# Fitting a helical minibinder to a surface of hydrophobic and charged residues

An exposed hydrophobic helix beside positively charged loops poses a double problem: a binder must cover the nonpolar side chains while accommodating the charges next to them. Here that surface belongs to a pyridoxamine 5'-phosphate oxidase N-terminal domain-containing protein from Myxococcia, and the binder is a 79-residue helical miniprotein.

Target sequence: MSAFEKLAKARYVNLETYRKNGSAVQTPVWVARDDGDLVVFTNGDSYKVKRLRHNPKLRIAECSVRGALKGPWHQAIAHVVEDESRKQSAIQAIRDKYGWQMTLVDIGARLGGTKKNWAVLAIRLTGDE

Starting binder: QSLVDEIVSMAKRLIRKARENGLNREEAERLVRKFEKEASDKVKRHRRERGLSVSEEDLDEIRYLVAFFAKKVLKAVLN

This is the structural model for those sequences.
């Protein structure tokens, strides 16, 4: 099974993104397959999104919900999906995969009074090992 | 879907009770911790009723996501 297929089926993946000074930050996230891409649903105002807008290079690995690695790191690049149709397609792929989890998180955000701008990241493995 | 509706109903009742009784932060935190345990137990039962196993990884995910939700409930109580 390809690295792409293993990552797409994972319950969680860890994204390692980089600050301006080069230091790494690892963040567990949900992941799904959509139209040949790996897609990630995240808070658009998060520092991970800001880091990726500045430096699109990242590493990605299967992990537990708390980030414990369950497989090797893969080099990748990410971009923030701006097209609304593509964004909604990716969100639906995540909702199909994470059912009750997604609904609970959505309602929790509303209860907390947070106006959140959800973002979708499209991740492509660079394949150079 | 009905699982999340039940958890949300529990949260709404908790928020109303806390506001009507004017609970301070410490009292609200205790009530929310009880809610967190009850909600976690409800998710576990729901999975078992559907014939799904409840592995250690499942328990970790349930604890993590319910804890996230409980923090939002606490924020709502204190606002």

All structures and binding outcomes here are computed predictions, not experimental measurements.

Initially, binder helix 3 reaches from the target's loop residues R11, R66 and K70 to the target helix spanning W100 to G112, where binder helices 1 and 2 add nonpolar contacts. Each step mutates the running best, at first the starting binder, and is compared with it.

## Step 1: F35L+D60E+K72N

With F35L+D60E+K72N, predicted binding is stronger, and this variant becomes the running best. On binder helix 3, E60 preserves the salt bridge to target R66. N72 still lies against target G108 and G112 and adds a hydrogen bond to T114. Position 35, on helix 2, has no steady target contact before or after. The new hydrogen bond may help, but no mutation can be credited separately.

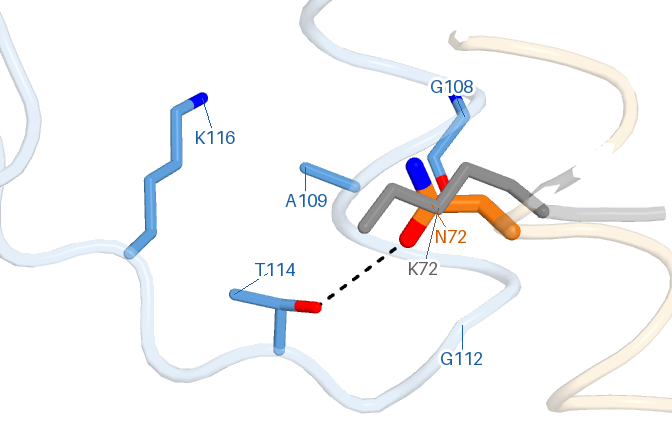
K72N beside target G108, G112 and T114, with the old side chain gray, the new one orange and target residues blue. Each close-up shows one of several predicted models, with close polar atoms joined by dashes; the description keeps to bonds found in a majority of the models.

## Step 2: I7R+V43I+E60A

I7R+V43I+E60A is computed to be highly unfavorable, and no reliable complex emerges. In the running best, binder I7 on helix 1 touches target L104, and binder V43 on helix 2 touches target W100. Charging the first contact, reshaping the second or losing the acid facing target R66 could each contribute.

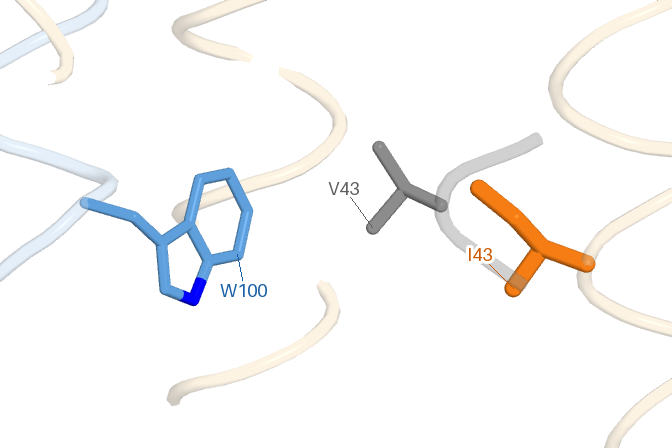
V43I near target W100, with the variant overlaid on the earlier pose.

## Step 3: E61W

The predicted effect of E61W is strongly negative. Binder E61, on helix 3, forms a salt bridge with target R11 and rests against Y12 and V65. Tryptophan removes the charge and adds bulk, either of which may explain why the variant cannot be placed with confidence.

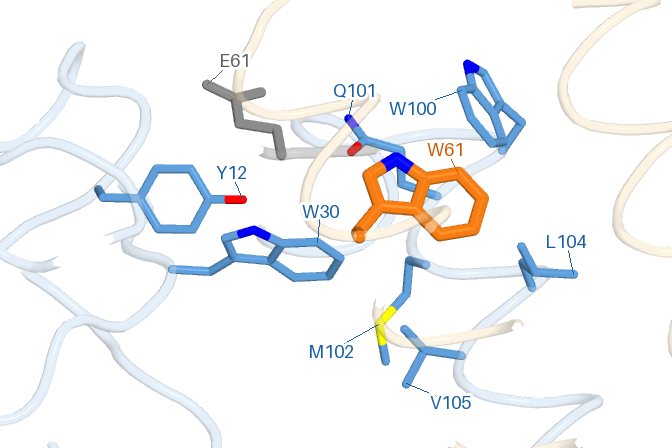
E61W superimposed on the earlier pose, near target Y12, W30 and W100.

## Step 4: E60K

E60K makes predicted binding much weaker and leaves the binding geometry uncertain. The binder's glutamate pairs with target R66, so lysine probably turns an attraction into a repulsion.

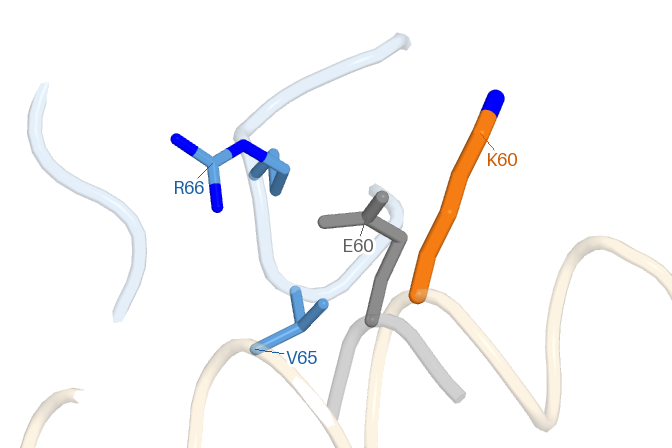
E60K beside target V65 and R66.

## Step 5: I7K+E57D+E60Y

For I7K+E57D+E60Y, the computed result is very unfavorable, with no dependable pose. Lysine brings charge to the contact with target L104, aspartate shortens the helix 3 acid that reaches target K70, and tyrosine cannot form a salt bridge with target R66. That last loss fits steps 2 and 4, although it is not isolated here.

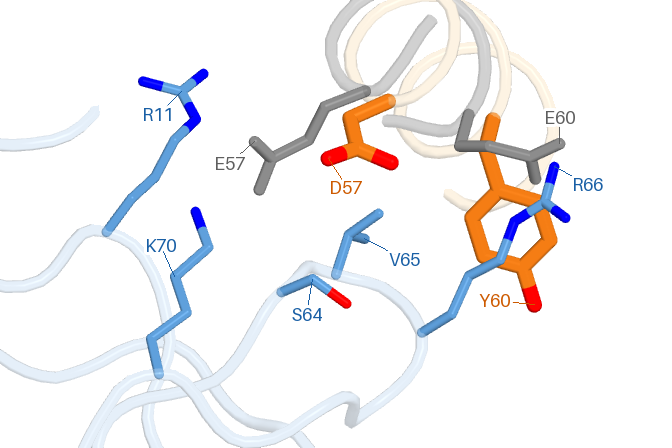
E57D and E60Y with target R11, R66 and K70.

## Step 6: F69Y

Predicted binding is far weaker with F69Y. Binder F69, on helix 3, nestles against target L104, G108 and L111. The variant's placement is unresolved, but a hydroxyl in this nonpolar patch would plausibly lose water without gaining a hydrogen bond partner.

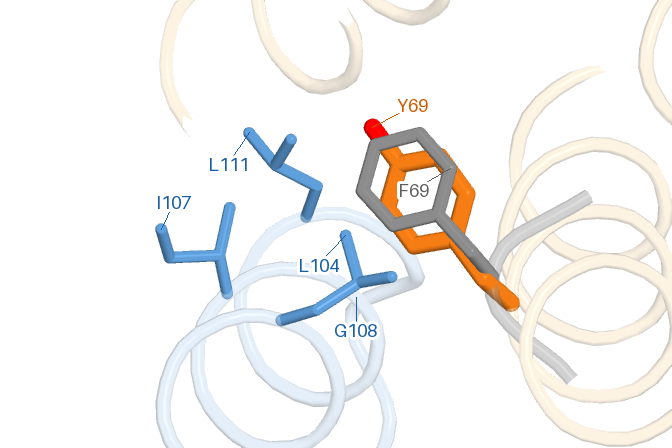
F69Y among target L104, I107, G108 and L111.

## Step 7: Y64V

Y64V has a positive predicted effect and joins the running best. The tyrosine on binder helix 3 touches target V65 and R66, whereas valine touches only V65. A compact nonpolar group may fit more easily beside this loop, though the contacts alone do not explain the gain.

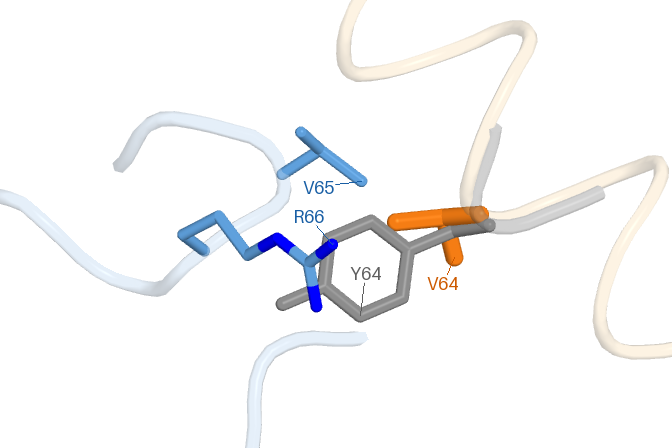
Y64V next to target V65 and R66.

## Step 8: E61Q

E61Q is computed to be very unfavorable, leaving no trustworthy pose. Glutamine is about the size of glutamate but cannot make its salt bridge with target R11. Read alongside E61W, this suggests that the charge itself matters.

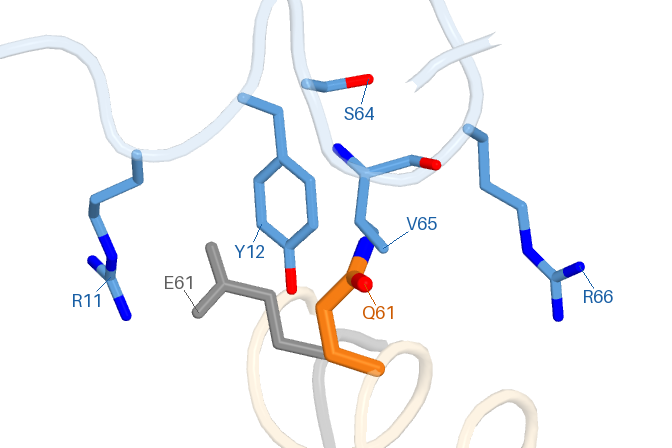
E61Q overlaid on the earlier pose, with target R11, Y12 and V65.

## Step 9: L3I+E57L+F69E

L3I+E57L+F69E sharply weakens predicted binding, and the complex is poorly defined. Binder L3, on helix 1, normally touches target W100, while binder E57 pairs with target K70. Besides altering the first contact and removing that acid, the variant puts a charge in place of the ring facing target L104 and L111, which is probably costly.

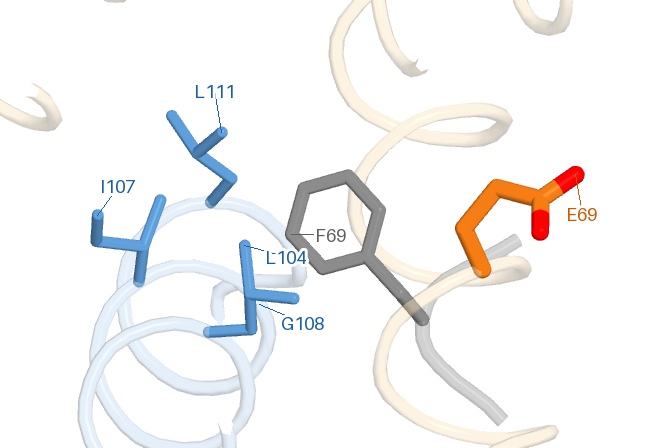
F69E with target L104, G108 and L111.

## Step 10: I7V+E61K+L65M

The predicted effect of I7V+E61K+L65M is strongly negative, with no convincing placement. Valine trims the side chain facing target L104, and methionine replaces the helix 3 leucine lying against target W100, Q101 and L104. Given step 8, reversing the charge opposite target R11 could be enough to cause the loss.

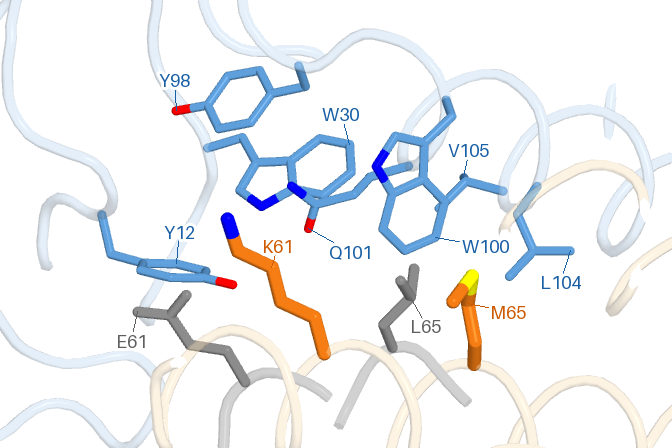
L65M and E61K laid onto the earlier pose, near target Y12, W100 and L104.

## Step 11: L65H+F68Y+F69M

With L65H+F68Y+F69M, predicted binding is much weaker. Binder H65 retains leucine's partners, touches target W30 and hydrogen bonds to Y12. Binder Y68 stays on target V105, but M69 trades target L104, G108 and L111 for I107. Binder L3 and V4 also leave target W100. The added hydrogen bond apparently cannot repay the disturbed nonpolar packing.

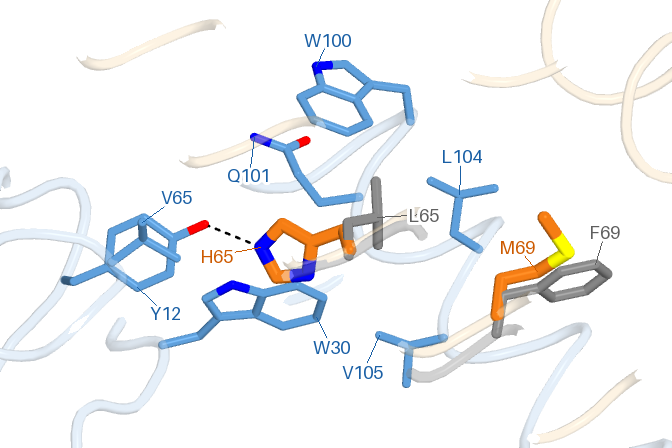
L65H and F69M with target Y12, W30, W100 and L104.

## Step 12: I7V+E60D+N72Q

I7V+E60D+N72Q leaves predicted binding about the same and is not carried forward. Binder V7 still meets target L104, and D60 keeps the salt bridge to target R66 while losing contact with V65. Binder Q72 keeps target G108, exchanges G112 for A109 and hydrogen bonds to T114, a bond that N72 no longer makes in the running best. Preserving each side chain's character probably explains the tolerance.

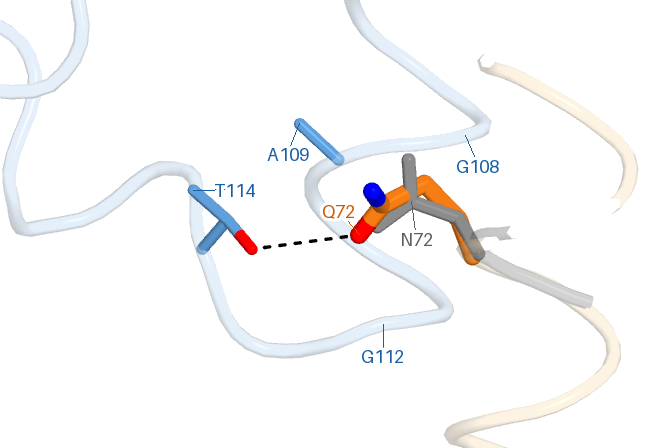
N72Q beside target G108, A109, G112 and T114.

## Step 13: K75R

K75R is computed to be essentially neutral, so lysine stays. Both long, basic side chains reach target G112 from late in binder helix 3 and appear interchangeable.

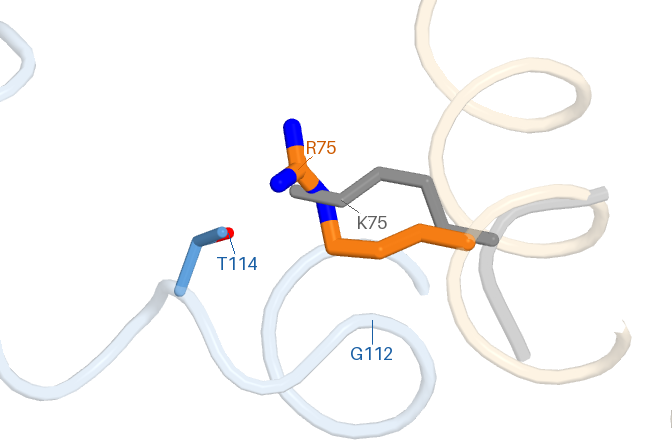
K75R near target G112 and T114.

## Step 14: E26R

Predicted binding hardly changes with E26R, which is not retained. Neither residue at this helix 2 position steadily touches the target, which likely explains why charge reversal is tolerated here.

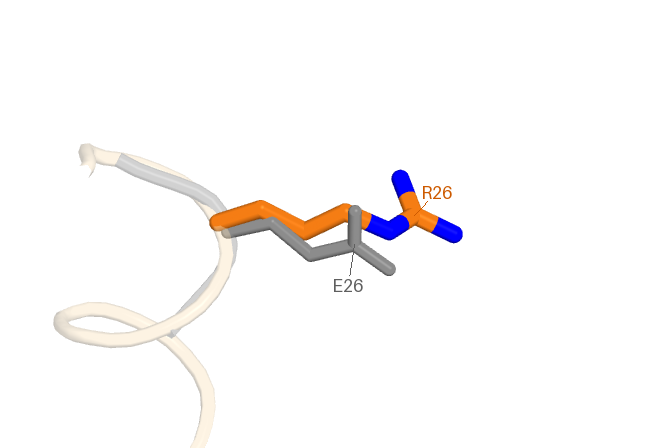
E26R, with no target residue near enough to draw.

## Step 15: D58N

D58N has little predicted effect, and the running best stands. The mutation, on helix 3, removes a salt bridge to target R11. Binder E61 also pairs with that arginine and seems to be the more important partner: two salt bridges to one residue need not be worth the same.

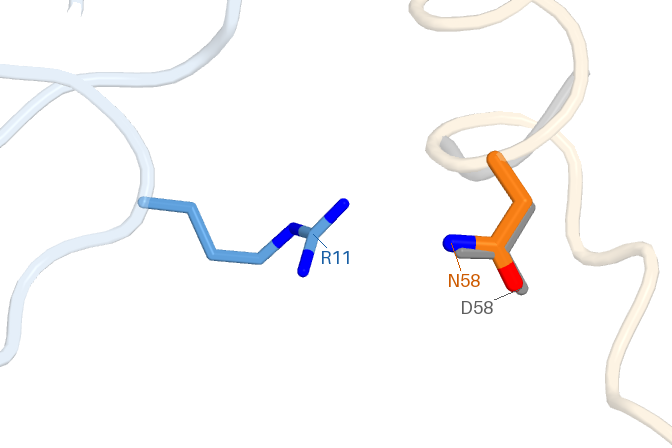
D58N with target R11.

## Step 16: A11V

A11V is computed to be highly unfavorable. Binder A11, on helix 1, only grazes target L111, and valine makes no lasting target contact. Elsewhere, binder I15 loses target L111 and N72 loses target G112, while binder I7 and I62 gain contact with target W100. The larger, branched side chain may shift the binder's helices and so act indirectly.

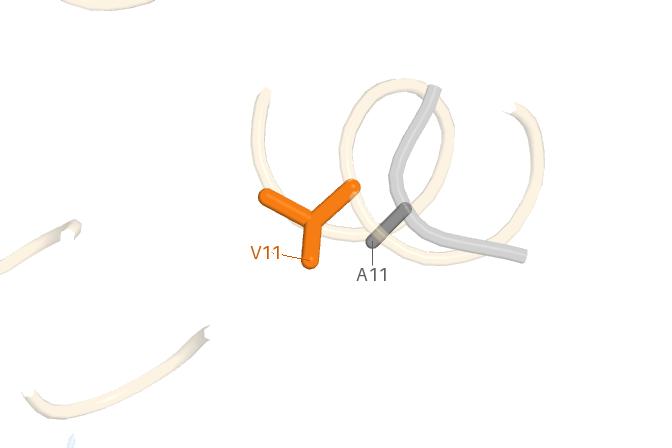
A11V, with the old binder overlaid on the new pose and no target residue close enough to show.

## Step 17: A11M+V64A+N72D

A11M+V64A+N72D gives far weaker predicted binding and no reliable arrangement. It enlarges binder position 11, shrinks the group touching target V65 and places an acid where asparagine meets target G108 and G112. Crowding at position 11 would agree with step 16, but the causes cannot be separated.

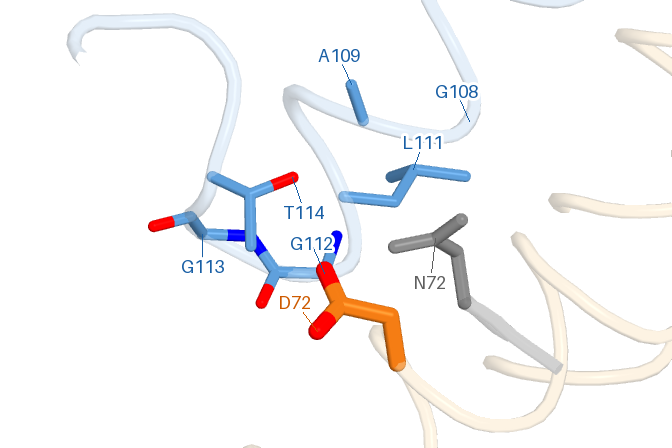
N72D superimposed on the earlier pose, near target G108, G112 and T114.

## Step 18: V43L

The predicted effect of V43L is strongly negative, so valine stays. Both side chains touch target W100, and the contacts do not account for the loss. Shape may matter here as much as hydrophobicity.

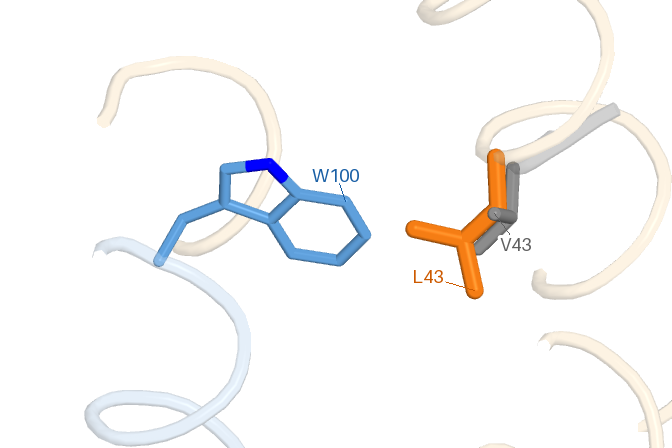
V43L against target W100.

## What the target wants from a binder

The best design overall comes from step 7. It carries F35L+D60E+Y64V+K72N and has stronger predicted binding than the starting binder.

Final sequence: QSLVDEIVSMAKRLIRKARENGLNREEAERLVRKLEKEASDKVKRHRRERGLSVSEEDLEEIRVLVAFFAKNVLKAVLN

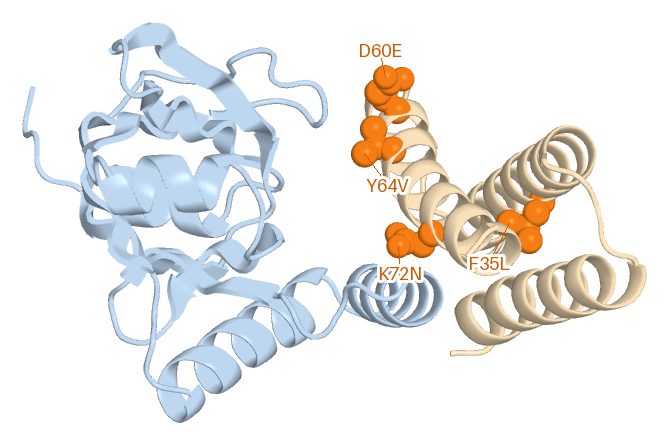
The final complex, with the target pale blue, the binder pale orange and side chains that differ from the start as orange spheres.

At the charged loops, the predictions favor an acid at binder position 60 facing target R66, glutamate at 61 facing target R11, and valine over tyrosine at 64. Along the target helix, they favor nonpolar cover from binder L3, V4, I7, L65, F68 and F69. Among these, only F69 is tested alone, and even an added hydroxyl is disfavored. An amide at binder position 72 and either lysine or arginine at 75 suit the region around target G112.

The predictions argue against neutralizing or reversing the acids at binder positions 60 and 61, and against adding polarity to the hydrophobic face. They also favor keeping binder A11 and V43 small, since even modest nonpolar enlargements are computed to be costly.